# Reading a minibinder's interface with a DUF6514 protein

The target is a DUF6514 family protein from an uncultured Agathobaculum species, possibly one domain of it: MAQYFYYPVPQKLILQEEETEYVSYGISVFQILEGSAREIHLVSDVSLDRDFVFTLAHRCTVKQLAPVHLLDVILDTLY

The starting binder has 87 residues: QKRIEEFAKALSEFIDDAFENGEKVSKKDFLKAVGKALSEEQQRKARRIAEVIISAVEAYIDFMDEEDRAKLKAYLLEFALDYLFNQ

The two are predicted to dock like this:
Amino acid sequence: MAQYFYYPVPQKLILQEEETEYVSYGISVFQILEGSAREIHLVSDVSLDRDFVFTLAHRCTVKQLAPVHLLDVILDTLY
Amino acid sequence: QKRIEEFAKALSEFIDDAFENGEKVSKKDFLKAVGKALSEEQQRKARRIAEVIISAVEAYIDFMDEEDRAKLKAYLLEFALDYLFNQ
């Protein structure tokens, strides 16, 4: 039976008009099987708020969210 | 409890080594250290955990401020312990 691990991933982004770099957090997903662990999905640029993204990823992991629903959950949580 | 503490110590050291060495960290040393404390099924799970840790830490290697390192480490520890002992 597959298990999922959601975790925040930092990324450097550029403010287009100022060429200023900043860090944003996305959420990546590992699918863990008996013989493998693979990253299968990434939603980039979820939030600048580190604690928010850690909390959301932890909740997705605890609930064993199906990865197909990750984007919907993110959008519902943001809005 | 003594098995969990031994595993947590080895896991903490492995995560720290992964932050220092990236993908070059030795899974072999970690798996040997925990093998004494784990069943064969738990050893198979530990191999998966090591893969997850290396990949997750690698995503942070270019962004390593101390807060990111501390939060990711705590997050990985919590996951690994739950995965091995509560699943």

Every structure and effect described here comes from computer prediction, with nothing measured.

The site includes a largely hydrophobic stretch of the target's strands (F5, Y7, P10, F30, I32), a loop around E34 and G35, and a helix carrying R50, F54 and H58. The binder meets it with its third and fourth helices. Each variant changes the running best, initially the starting design, and is compared with it.

## 1. A59R

What does A59R do in the binder's third helix? It is expected to help, and becomes the running best. Alanine only grazes target Y7, V9 and P10. Arginine lies against Y7 and V9 and forms a salt bridge with target E39, so both its reach and its charge may contribute.

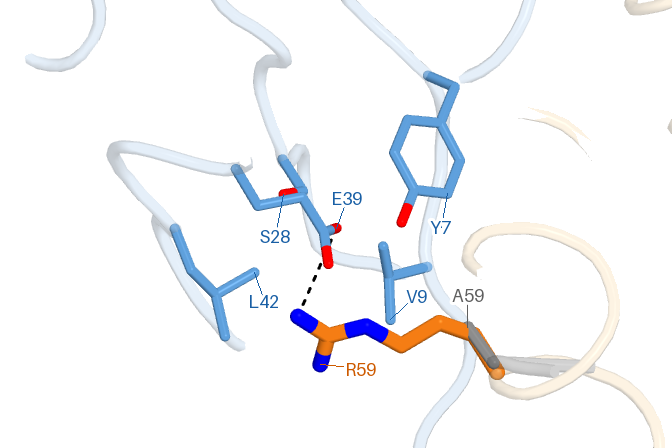
A59R near target Y7, V9 and E39, with the old side chain gray, the new one orange and target residues blue. Only one of the repeated predictions is pictured each time, with dashes for its possible hydrogen bonds; the text goes by what most predictions agree on, which may be fewer bonds.

## 2. Y75I

How does Y75I fare in the fourth helix? It ranks about the same and is not kept. Tyrosine fits among target F5, Y7, F54 and their neighbors, hydrogen bonding to the backbone of Y6, A57 and H58. Isoleucine retains only the packing on F5 and F54, which suggests that hydrophobic contact matters more here than those bonds.

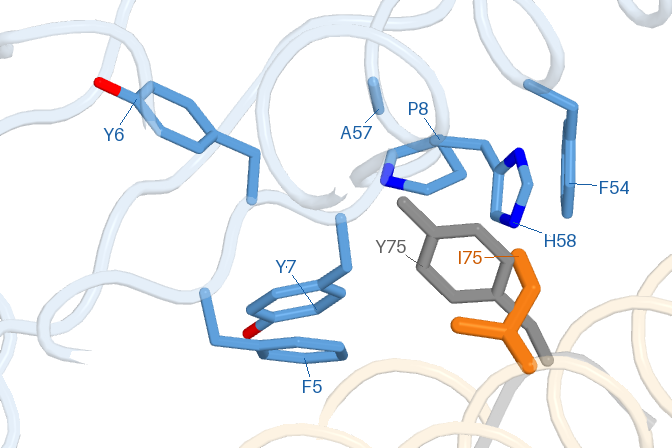
Y75I among target F5, Y7, F54 and H58.

## 3. F79Y

Can the fourth helix take the extra hydroxyl of F79Y? Predicted affinity is far lower, and no reliable bound arrangement emerges. Phenylalanine rests on target F5 and I32, where a hydroxyl may be crowded or buried without a partner.

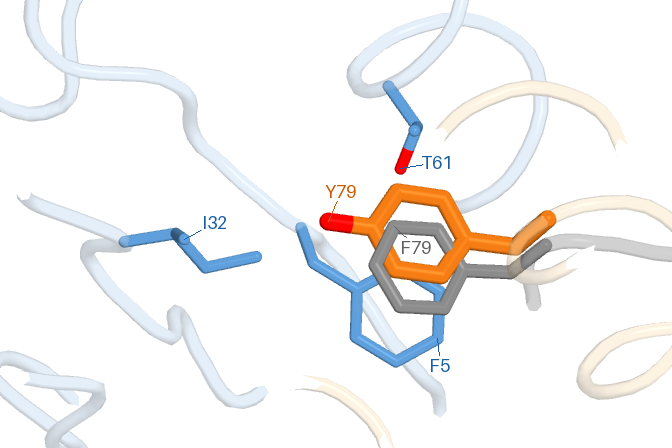
F79Y beside target F5 and I32.

## 4. Y75K

What happens with Y75K? Computed binding goes down sharply, leaving the binder's placement uncertain. Since isoleucine is tolerated here, the likely trouble is burying a charge near target F5 and F54, more than losing the ring.

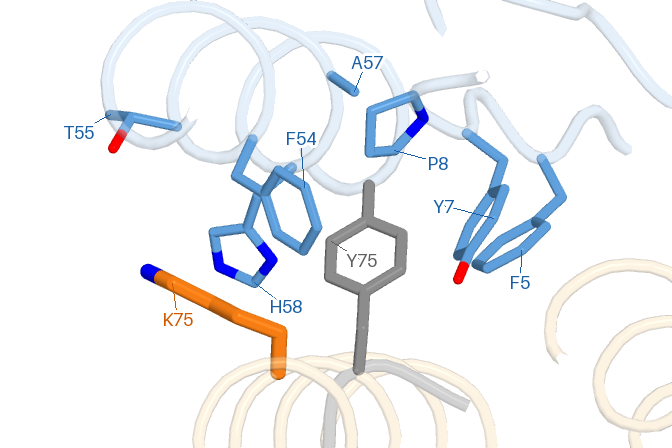
Y75K among target F5, Y7, F54 and H58.

## 5. R59H

How does R59H compare? It ranks lower, so arginine stays. Histidine still touches target Y7 and V9, and hydrogen bonds to Y7 and E39. The salt bridge is gone, however, and a shorter, mostly neutral side chain may be a weaker partner for E39.

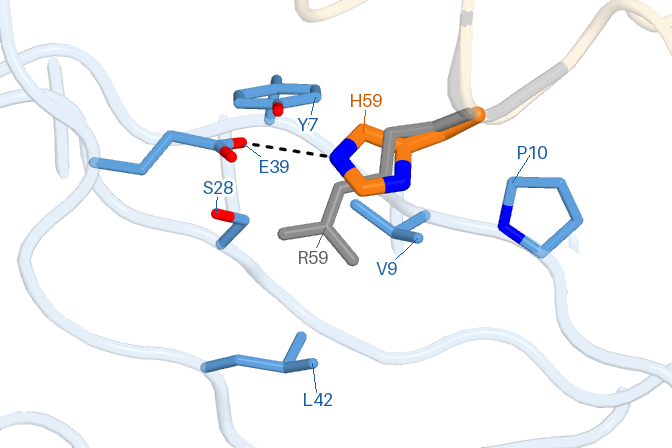
R59H near target Y7, V9 and E39.

## 6. E51D + R59I

What follows from E51D + R59I, both in the third helix? The pair is computed to be strongly unfavorable, with no dependable model of the complex. Binder E51 only brushes target A37, while isoleucine cannot reproduce R59's salt bridge to target E39. That loss is a plausible cause, but the two changes are not separated.

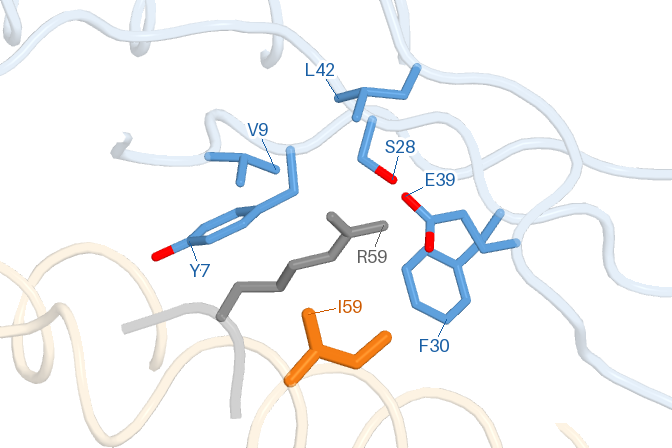
R59I near target Y7, V9 and E39.

## 7. A56E

Is there room for A56E in the third helix? The change is expected to hurt greatly, and the binder finds no clear position. Alanine sits against target Y7, in a space probably too tight and too nonpolar for glutamate.

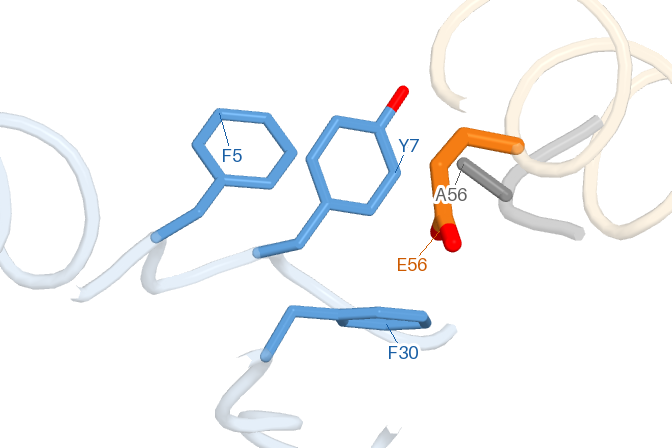
A56E beside target F5, Y7 and F30.

## 8. Y60L

Can leucine stand in for tyrosine in Y60L, one turn along? This variant ranks far lower and yields no trustworthy complex. Tyrosine packs against target P8 and P10 and hydrogen bonds to the P8 backbone. Leucine has neither the flat ring nor the hydroxyl, and either could matter.

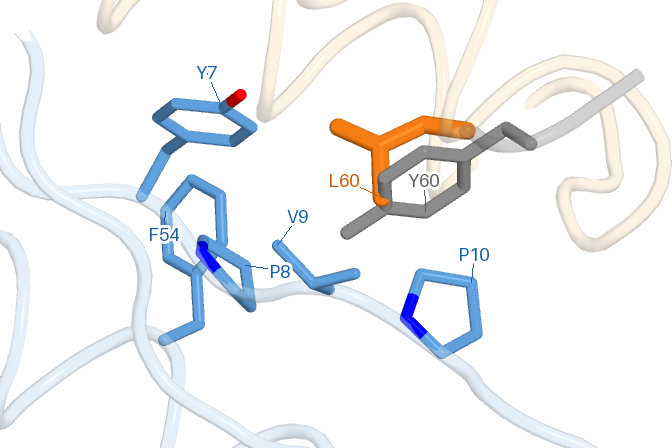
Y60L near target P8 and P10.

## 9. V52A

What does trimming the third helix with V52A do? Predicted affinity is much lower, and the docking becomes uncertain. Valine contacts target F5 and F30, so removing two methyl groups probably leaves a gap against these rings.

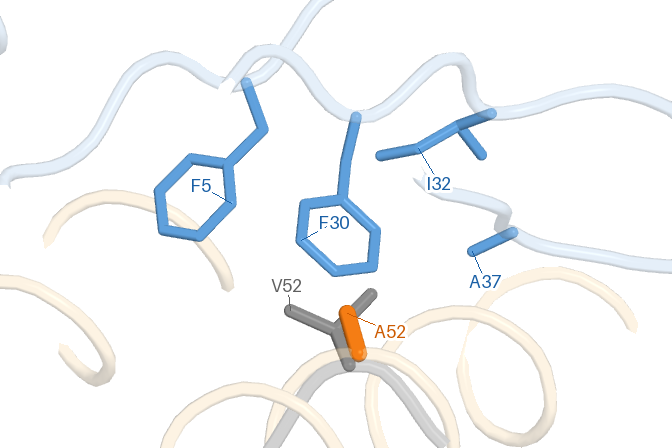
V52A facing target F5, F30 and I32.

## 10. R48D

How does the charge reversal R48D fare in the third helix? Computed binding goes up, and the change joins A59R in the running best. Arginine hydrogen bonds to the backbone of target L33 and E34. Aspartate still touches E34 but bonds to the G35 backbone, while binder K45 and Y83 gain contact with target M1. Because E34 is itself acidic, a better fit to the loop is a likelier explanation than charge attraction.

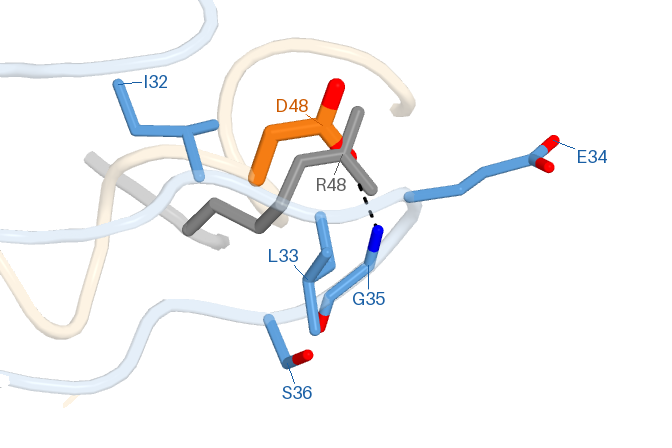
R48D by target L33, E34 and G35.

## 11. E13K

Does E13K, in the first helix, make a difference? Predicted affinity is essentially unchanged, and the variant is set aside. Neither side chain has a lasting contact with the target. Binder K45 loses touch with target M1, apparently at little cost.

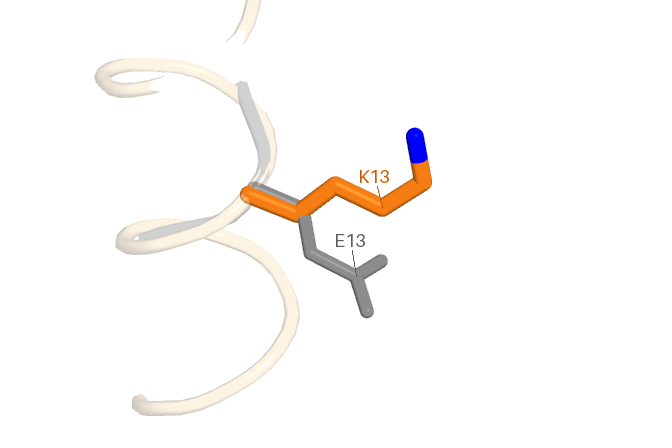
E13K, with no target residue near enough to show.

## 12. D48E + R59S

What comes of D48E + R59S? Together they rank level with the running best, which stays as it is. Glutamate preserves the bond to the target's G35 backbone. Serine gives up V9 packing and the E39 salt bridge, but hydrogen bonds to target Y7. A small polar residue may therefore serve at 59, although one change could be masking the other.

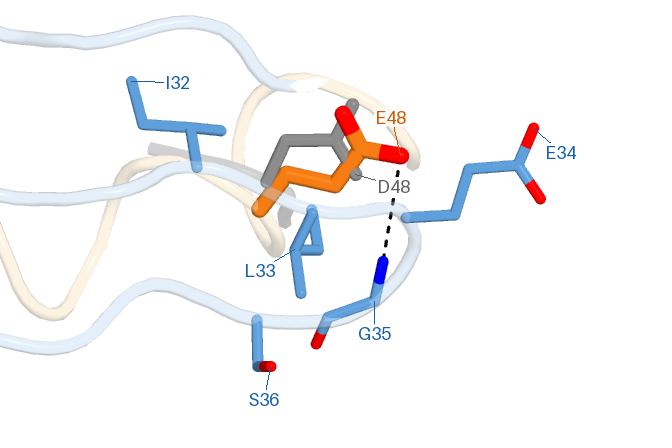
D48E by target E34, G35 and S36.

## 13. E51R

What about another charge reversal, E51R? It is computed to be unfavorable. Glutamate skims target F30 and A37, whereas arginine bonds to the G35 backbone. Meanwhile binder D48 trades target E34 for I32, and the contacts with target M1 disappear. This rearrangement may cost more than the new bond provides.

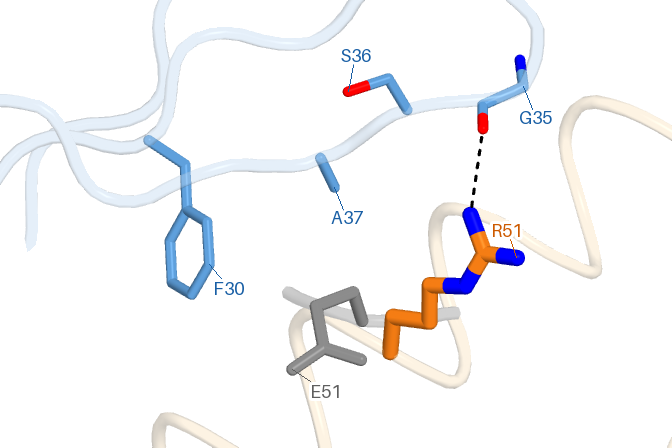
E51R near target F30, G35 and A37.

## 14. F63K

How does F63K play out, late in the third helix? Computed binding goes down steeply. Phenylalanine covers target P10, Q11, K12 and V23, while lysine hardly reaches P10. A positive charge may be unwelcome beside target K12 and this partly nonpolar patch.

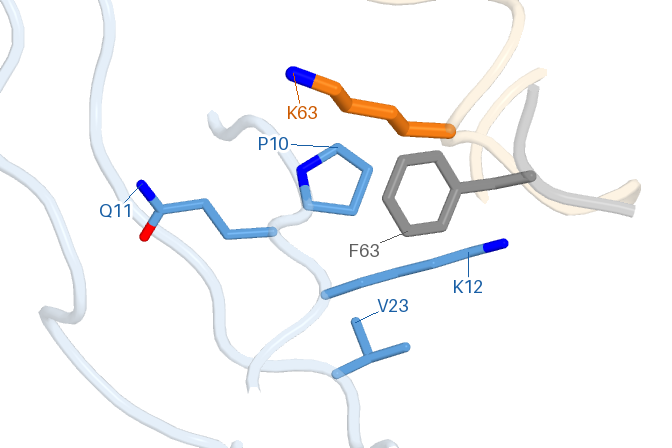
F63K near target P10, K12 and V23.

## 15. R59M

What is the effect of R59M? It ranks far lower. Methionine keeps the packing on target V9 but loses the E39 salt bridge, and binder D48 loses its bond to target G35. Unlike histidine or serine, methionine makes no replacement hydrogen bond, which suggests that this position favors a polar group.

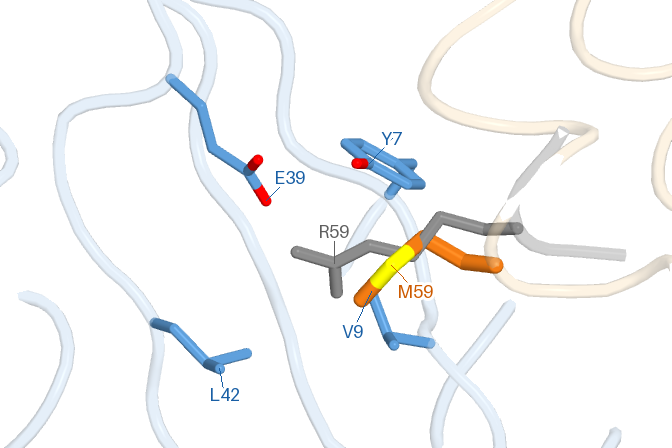
R59M near target Y7, V9 and E39.

## 16. V52I + K71L

How do V52I + K71L, in the third and fourth helices, fare together? Predicted affinity is higher, and both enter the running best. Isoleucine keeps valine's contacts with target F5 and F30 and adds I32 and A37. Leucine packs on target R50 and F54 as lysine does, but gives up a salt bridge to target D51. Fuller hydrophobic packing is a plausible reason, though neither change can be credited alone.

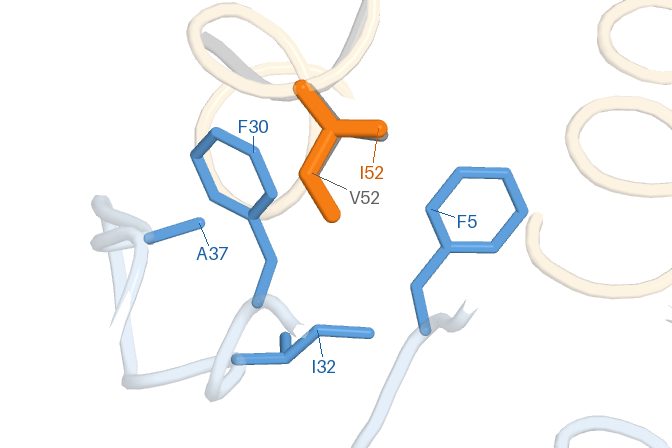
V52I facing target F5, F30, I32 and A37.

## 17. F63G

What if F63G removes the side chain altogether? Computed binding holds about steady, and phenylalanine is retained. Glycine gives up the packing on target P10, K12 and V23, but binder M64 now contacts P10 and K12, perhaps compensating. The earlier penalty for lysine thus seems to come from what it introduces more than from the missing ring.

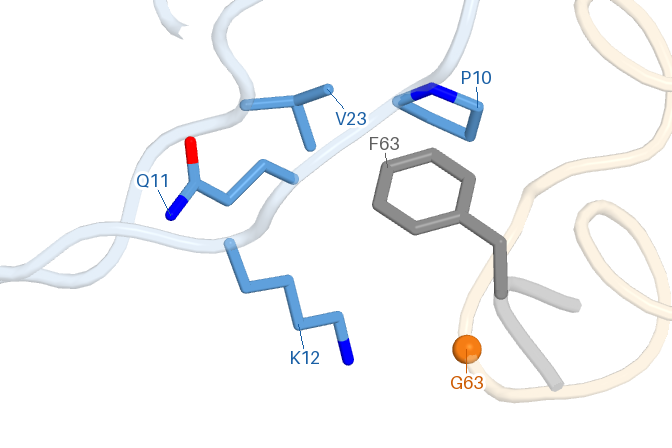
F63G near target P10, K12 and V23.

## What this target wants from a binder

The best design carries R48D + V52I + A59R + K71L. It ranks far higher than the start, and its interface is predicted with confidence: QKRIEEFAKALSEFIDDAFENGEKVSKKDFLKAVGKALSEEQQRKARDIAEIIISAVERYIDFMDEEDRALLKAYLLEFALDYLFNQ

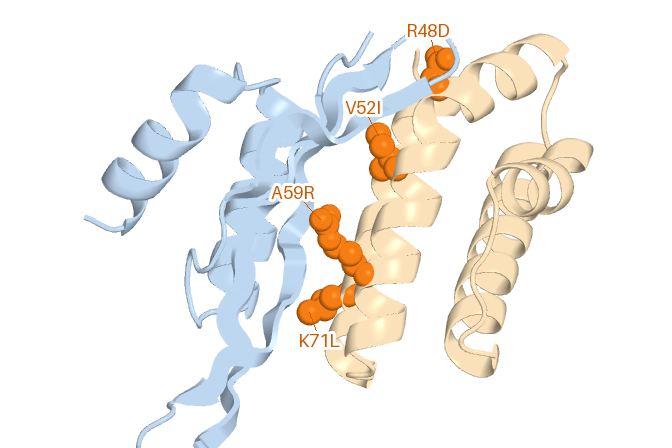
The final complex, with the target pale blue, the binder pale orange and side chains that differ from the start as orange spheres.

The predictions favor a close hydrophobic fit over target F5, Y7, F30, I32 and F54. On the binder, that means valine or isoleucine at 52, a small alanine at 56, phenylalanine at 79, and tyrosine or isoleucine at 75. Tyrosine is preferred to leucine at 60, against target P8 and P10, and leucine at 71 fares well alongside I52.

Around this core, they favor polar partners: arginine at binder position 59 for target E39, and aspartate at 48 for the target's G35 backbone. Binder E67 and D68 also pair with target R50, though neither is varied. Position 63 tolerates losing its ring, and position 13 tolerates a charge reversal.

The changes predicted to be worth avoiding are glutamate at binder position 56, lysine at 63 or 75, arginine at 51, a hydroxyl on F79, alanine at 52, and methionine or, less severely, histidine in place of R59.